Target, a TfoX/Sxy family protein from Gammaproteobacteria: MKLRDMKGLGPKTEQQLMAIGIQSPEDLKRIGAVPVFLQLQRTRGTAVSLNFLYALVGAIENKSWQEIAKTEKSRLIQELEGYKEFANHNQDGDSHFTW

Starting binder, a 126-residue nanobody: QVQLVESGGGLVQAGGSLRLSCAVSGRTSFIFEVGWFRQAPGKEREFVATIIWRIGRTLYADSVKGRFTISRDTAKNMVFLQMNSLKIEDTALYYCAVGLPGSPGGLREPSEYDYWGQGTQVTVSS

Modelled complex:
Amino acid sequence: MKLRDMKGLGPKTEQQLMAIGIQSPEDLKRIGAVPVFLQLQRTRGTAVSLNFLYALVGAIENKSWQEIAKTEKSRLIQELEGYKEFANHNQDGDSHFTW
Amino acid sequence: QVQLVESGGGLVQAGGSLRLSCAVSGRTSFIFEVGWFRQAPGKEREFVATIIWRIGRTLYADSVKGRFTISRDTAKNMVFLQMNSLKIEDTALYYCAVGLPGSPGGLREPSEYDYWGQGTQVTVSS
């Protein structure tokens, strides 16, 4: 099974994932949607919204991004904030991330 | 916080081999990748190799492909750089570095990496 064959993903998203070293559905699942989403935000050619995070989660869980947005948004925001807080521990409580 | 300690540098004759180690400690659950960089006197720090922590996928600078191998031991939180067929131009201070997800900057640039070790010297003689 290829990345592009996962629910809600296509050839463009597959290409973006491969550019950051993610070559298979197993790679995506082992890294997790939130770290992958954050890594993809650094690409200049990608307008990266929370809908895209929901799509990555949906691909992993075989659900639509709309279903993920409806049922998992709070969990995903909390996970994103965990990464933000970790990055912030190097400084006097200042945040490095803005949504 | 993540802390990095490099070891294994030294003096070696051209054509020889060295194995560098990087001990990674602290809150390692947020690590996306660990890389090796090097800096020769009077030159900018340059990319050598990187490994994506959770999946083991590797990438190398063209100048070291086929001679250097990056690897990791997830049980021990160690990253290694096996350097074979060493050349005089490989002489440099070698650093390991940790990248978190989503750092802005160019691919495999020093600005992409959030934590750095102090470095270990590799000197290749004729």
């Amino acid at each position: 099974m290829k990345l592009r064959d996962m629910k809600g993903l296509g050839p463009k998203t597959e290409q973006q994932l491969m550019a950051i070293g993610i070559q298979s559905p197993e790679d995506l699942k082992r890294i997790g949607a939130v770290p992958v989403f954050l890594q993809l935000q650094r690409t200049r050619g990608t307008a990266v919204s929370l809908n895209f995070l929901y799509a990555l989660v949906g691909a992993i869980e075989n659900k639509s991004w709309q279903e993920i947005a409806k049922t998992e948004k709070s969990r995903l925001i909390q996970e994103l904030e965990g990464y933000k807080e970790f990055a912030n521990h190097n400084q006097d409580g200042d945040s490095h991330f803005t949504w | 916080q993540v802390q990095l300690v490099e070891s294994g540098g030294g003096l070696v004759q051209a054509g020889g081999s060295l194995r560098l180690s990087c001990a990674v400690s602290g809150r390692t659950s947020f690590i996306f990748e660990v890389g090796w960089f090097r800096q020769a006197p009077g030159k900018e720090r340059e990319f050598v190799a990187t490994i994506i922590w959770r999946i083991g996928r590797t990438l190398y600078a063209d100048s070291v492909k086929g001679r250097f191998t990056i690897s990791r031991d997830t049980a021990k939180n160690m990253v290694f750089l096996q350097m074979n067929s060493l050349k005089i131009e490989d002489t440099a201070l070698y650093y390991c570095a940790v990248g978190l997800p989503g750092s802005p900057g160019g691919l495999r640039e020093p600005s992409e990496y959030d934590y750095w070790g102090q470095g270990t010297q590799v000197t290749v003689s004729s």

The site is mostly helical. The binder's CDR2 covers target G21, Q23, D27, R30 and I31, while CDR1 and CDR3 share a surface that includes target P35, L38, Q39, R42, Y83, F86 and N90. Numbering is sequential along each chain, with no antibody scheme applied. All structures and binding changes here are computed predictions, not experimental observations.

Taken on its own, F32W in CDR1 is predicted to favor binding strongly. The phenylalanine rests against target I31 and Q39, and tryptophan keeps both while reaching I20, P35 and V36. The larger ring probably fills a hydrophobic patch that was only partly covered. This becomes the running best.

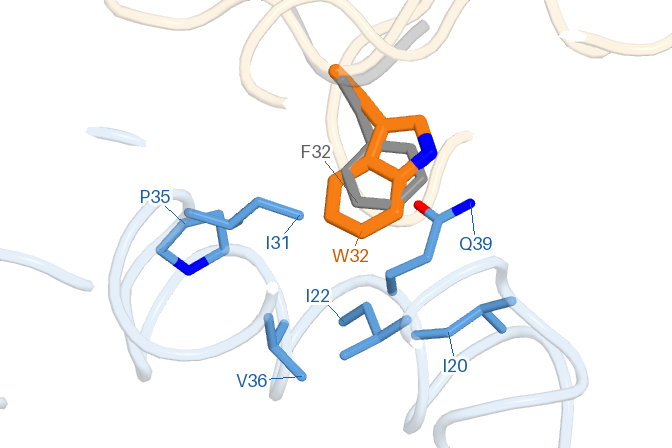
F32W, with the old side chain in gray, the new one in orange, and target I20, I31, P35, V36 and Q39 in blue. Only one of the repeated predictions is pictured each time, with dashes for its possible hydrogen bonds; the description keeps to bonds found in a majority of the models.

G102N, in CDR3, seems to hurt predicted binding. Asparagine meets target L38 and hydrogen bonds to the Y83 backbone, but gives up glycine's backbone bond to Q39. Next door, binder P101 picks up a bond to target Q39 and loses L38, suggesting that the loop has to shift to fit a side chain. Glycine stays.

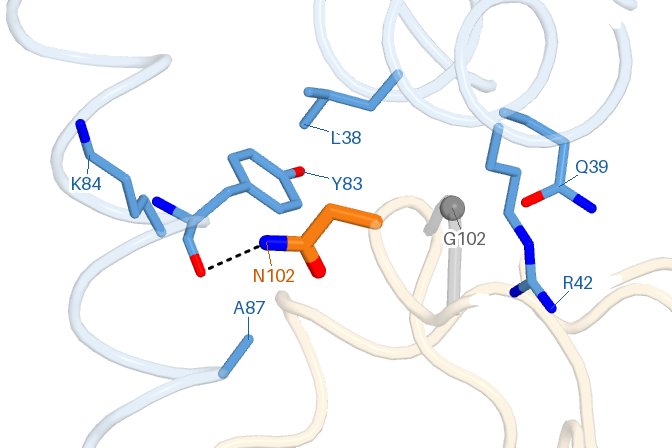
G102N among target L38, Q39, R42 and Y83.

With F30A in CDR1, the modelled complex is likely looser than with the running best. Alanine still touches target Y83 and F86 but no longer G82. A methyl group is presumably a poor substitute for a ring against these aromatic residues.

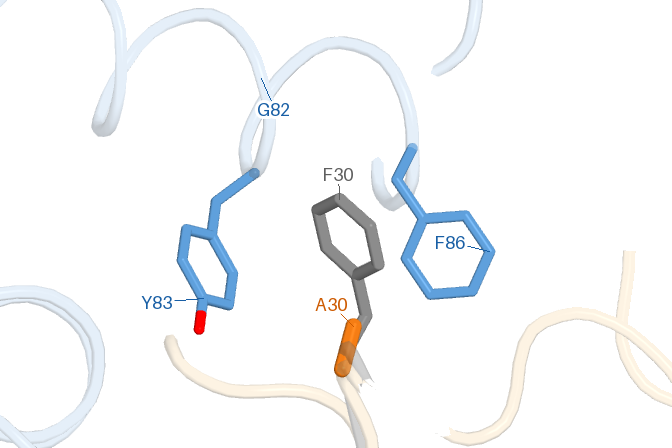
F30A beside target G82, Y83 and F86.

By itself, Y115R in CDR3 appears binding-neutral in the prediction. Tyrosine lies against target F86 and N90, whereas arginine keeps N90 and forms a salt bridge with D92. The binder's Q1 and V2 also gain hydrogen bonds to target H89 and N90. These polar gains may only offset the lost aromatic packing, and the mutation is not kept.

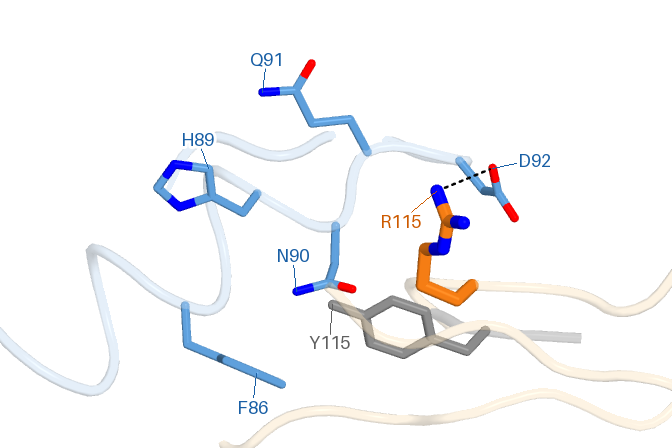
Y115R near target F86, N90 and D92.

The prediction for R54I in CDR2 is that it hurts binding badly. Arginine packs against target I31 in the running best, while the variant cannot be placed reliably on the target. That contact hardly explains so large an effect, since isoleucine could in principle pack there too.

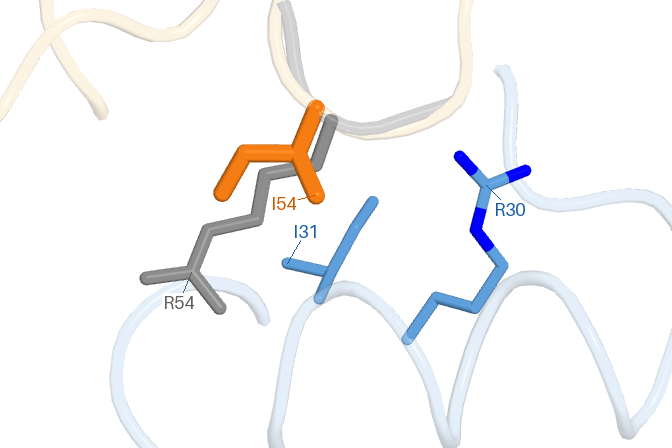
R54I next to target R30 and I31.

The complex bearing W32F/R57T is expected to be much looser. Returning to phenylalanine surrenders target I20, P35 and V36. In CDR2, R57 has a salt bridge to target D27 and hydrogen bonds to Q23 and the G21 backbone, whereas threonine only grazes G21. The first trial suggests that the reversion is costly, but the share due to R57T is unknown.

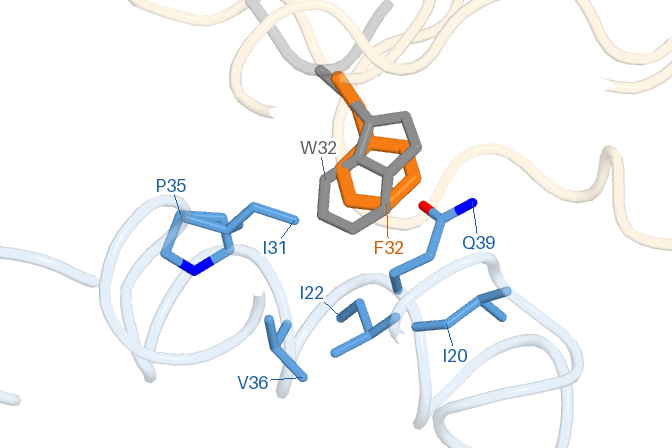
W32F with target I20, I31, P35, V36 and Q39.

R57Y alone appears to disfavor modelled binding. Tyrosine stays against target G21 and Q23 but makes neither the hydrogen bonds nor the D27 salt bridge. This polar edge of the site seems to need arginine's charge and donor groups as well as its bulk.

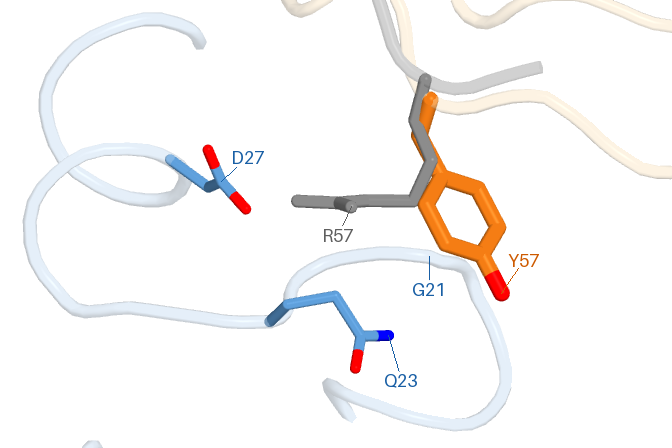
R57Y beside target G21, Q23 and D27.

For W32F/R54D, the computed outcome is a large loss of binding. Binder position 32 again retreats to target I31 and Q39, and aspartate merely brushes target R30 and I31, where arginine had packed against I31. A short acid may suit that spot poorly, though the reversion could account for much of the loss.

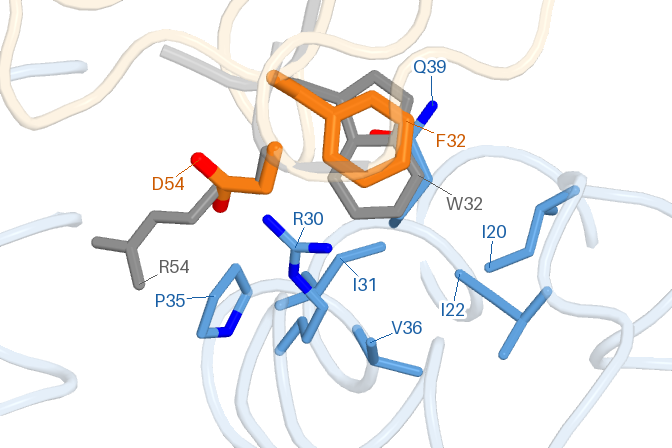
W32F/R54D with target I20, R30, I31, P35 and Q39.

With I55L in CDR2, the predicted complex is likely looser. Both isomers contact target D27, R30 and I31, so the contacts offer no explanation. Isoleucine's branching may simply fit better.

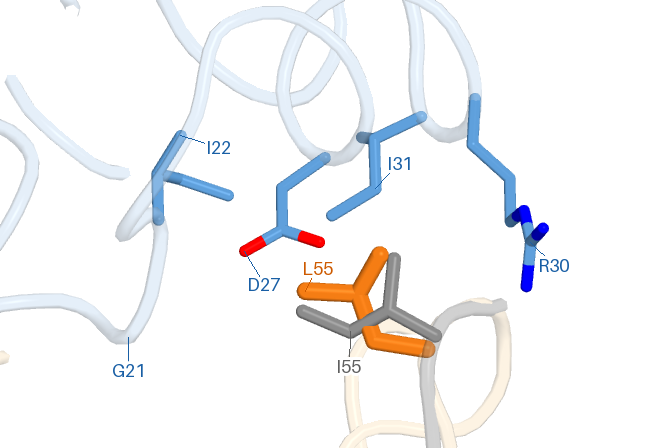
I55L against target D27, R30 and I31.

Taken together, S103P/E112S in CDR3 appear to favor predicted binding. Binder S103 only skims target R42, while proline settles against Q41, F97 and W99. Binder E112 has no stable contact in the running best, while serine hydrogen bonds to target R42 through both backbone and side chain. Elsewhere, binder L100 gains a backbone bond to R42, W32 reaches target I22 and L107 reaches target I20, although Y115 leaves target F86. Proline often stacks well on aromatic rings, and a small serine may let the loop close around R42, but neither mutation can be credited separately. Both join F32W in the running best.

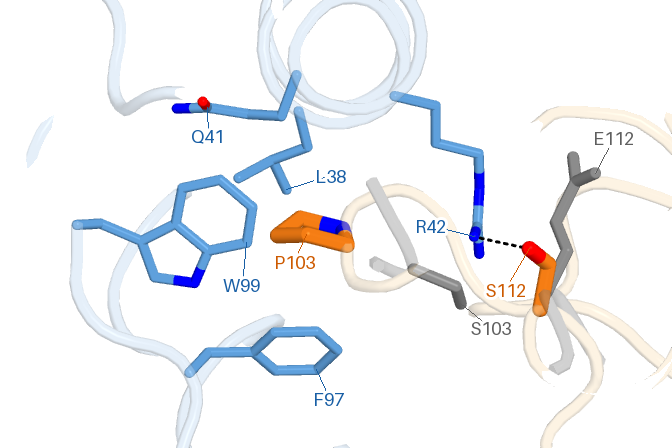
S103P/E112S with target Q41, R42, F97 and W99, the old binder overlaid on the new pose.

G102F seems to hurt modelled binding severely. The ring finds target L38, Y83 and A87, and binder E33 gains a salt bridge to target R42, but glycine's backbone bonds to Q39 and R42 disappear. Binder V2, L100 and P103 also lose target F86, A87 and F97, respectively. As with asparagine, a side chain here apparently disturbs more than it adds.

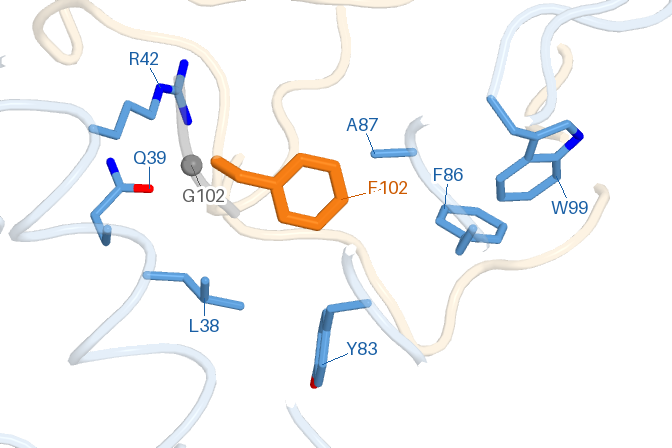
G102F among target L38, Q39, R42, Y83 and A87.

The complex carrying G105D in CDR3 is computed to be looser than with the running best. Either residue makes only glancing contact with target R42, leaving the result unexplained. The loop may depend on glycine's backbone freedom.

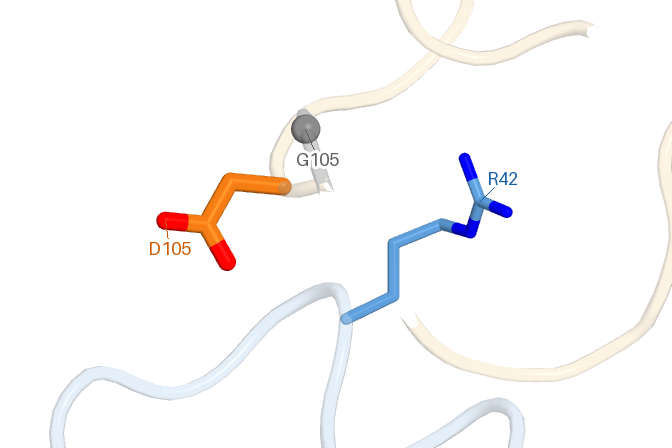
G105D near target R42.

As a pair, I55G/P103R are predicted to disfavor binding heavily, and no dependable binding arrangement emerges. Glycine removes the side chain lying on target D27, R30 and I31, while arginine replaces the proline against Q41, F97 and W99. Either change, or both, could be responsible.

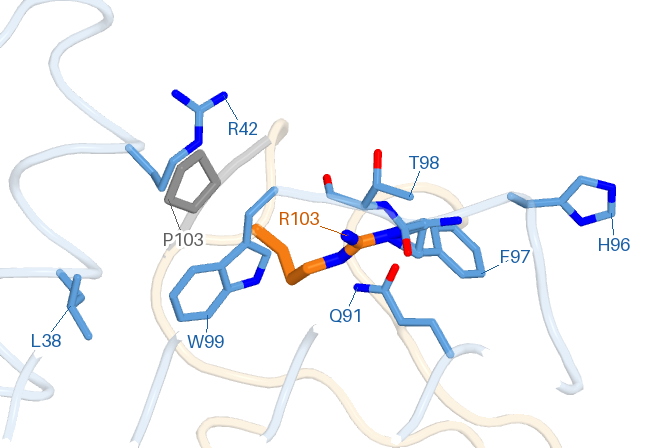
P103R with target R42, F97 and W99.

F30R/S112F seems very damaging to predicted binding, and the binder's placement becomes uncertain. The mutations remove the ring against target G82, Y83 and F86 and the hydroxyl bonded to R42. Charge on an aromatic patch and bulk at a polar contact are both plausible causes, which this trial cannot separate.

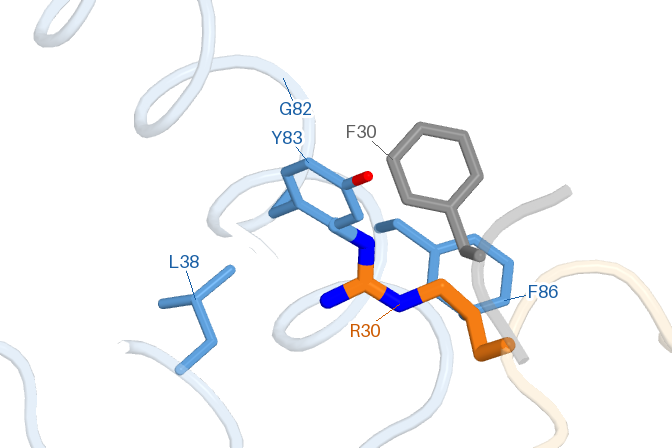
F30R beside target G82, Y83 and F86.

With E33T/R54L, the modelled complex is likely far looser, and its geometry is unreliable. In the running best, CDR1's E33 has only marginal contact with target Q39, whereas R54 packs against target I31 and hydrogen bonds to its backbone and to Y83. Leucine's side chain cannot make those bonds. Given the R54I result, R54L is the likelier cause, though E33T may contribute.

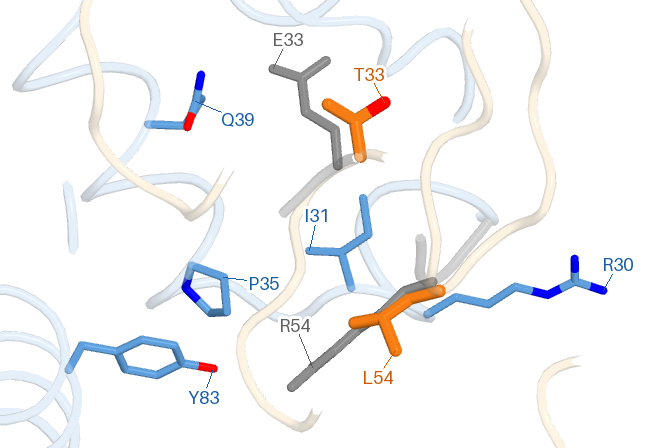
E33T/R54L with target R30, I31, Q39 and Y83.

On its own, P101S in CDR3 appears to disfavor predicted binding sharply, leaving no trustworthy docked structure. Proline nestles among target P35, L38 and Y83. Serine is more polar and more flexible, so it probably sacrifices both hydrophobic fit and loop shape.

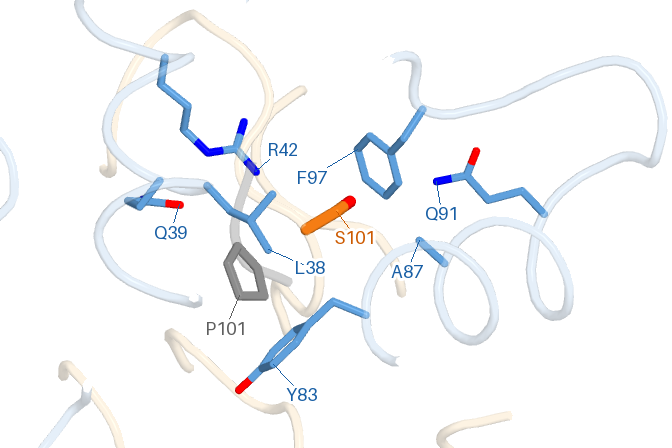
P101S with target L38, Q39 and Y83, the variant overlaid on the earlier design's pose.

R54V/L100E is expected to hurt binding greatly, and the variant has no well-defined position on the target. Valine cannot reproduce arginine's hydrogen bonds to target I31 and Y83. In CDR3, glutamate puts a charge where leucine lies against target F86 and A87 and bonds through its backbone to R42. Since replacing R54 can be very costly alone, the effect of L100E remains unclear.

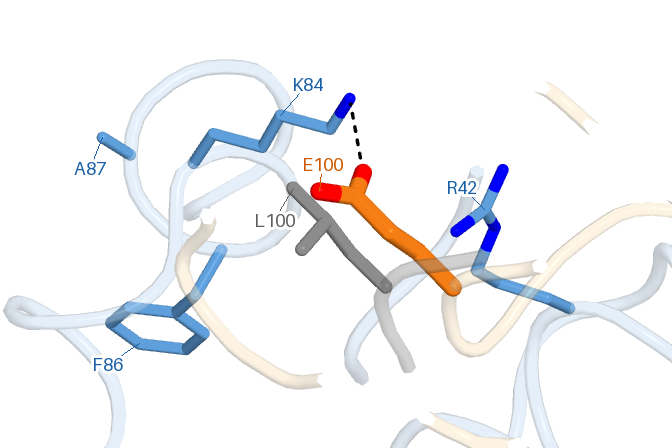
L100E near target R42, F86 and A87.

The best design overall carries F32W/S103P/E112S and is predicted to bind far better than the start: QVQLVESGGGLVQAGGSLRLSCAVSGRTSFIWEVGWFRQAPGKEREFVATIIWRIGRTLYADSVKGRFTISRDTAKNMVFLQMNSLKIEDTALYYCAVGLPGPPGGLREPSSYDYWGQGTQVTVSS

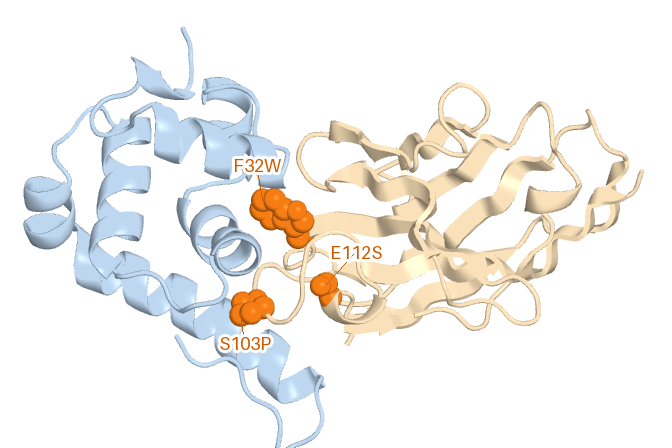
The final complex, with the target in pale blue, the binder in pale orange and the F32W/S103P/E112S side chains as orange spheres.

For this target, the predictions favor a hydrophobic center with polar contacts around it. The clearest preference is for tryptophan at binder position 32, over target I20, I31, P35 and V36. Alongside it, they favor an aromatic F30 against target Y83 and F86, and P101 among target P35, L38 and Y83. In CDR2, they favor R54 by target I31, isoleucine over leucine at 55, and R57 paired with target D27. In CDR3, P103 and S112 are favored as a pair, with proline on target F97 and W99 and a small polar side chain bonding to R42.

The predictions argue against adding side chains at binder G102 or G105, trimming F30 or P101, and swapping the CDR2 arginines for uncharged residues. Be especially wary of new packing that comes at the expense of CDR3's backbone hydrogen bonds to target Q39 and R42.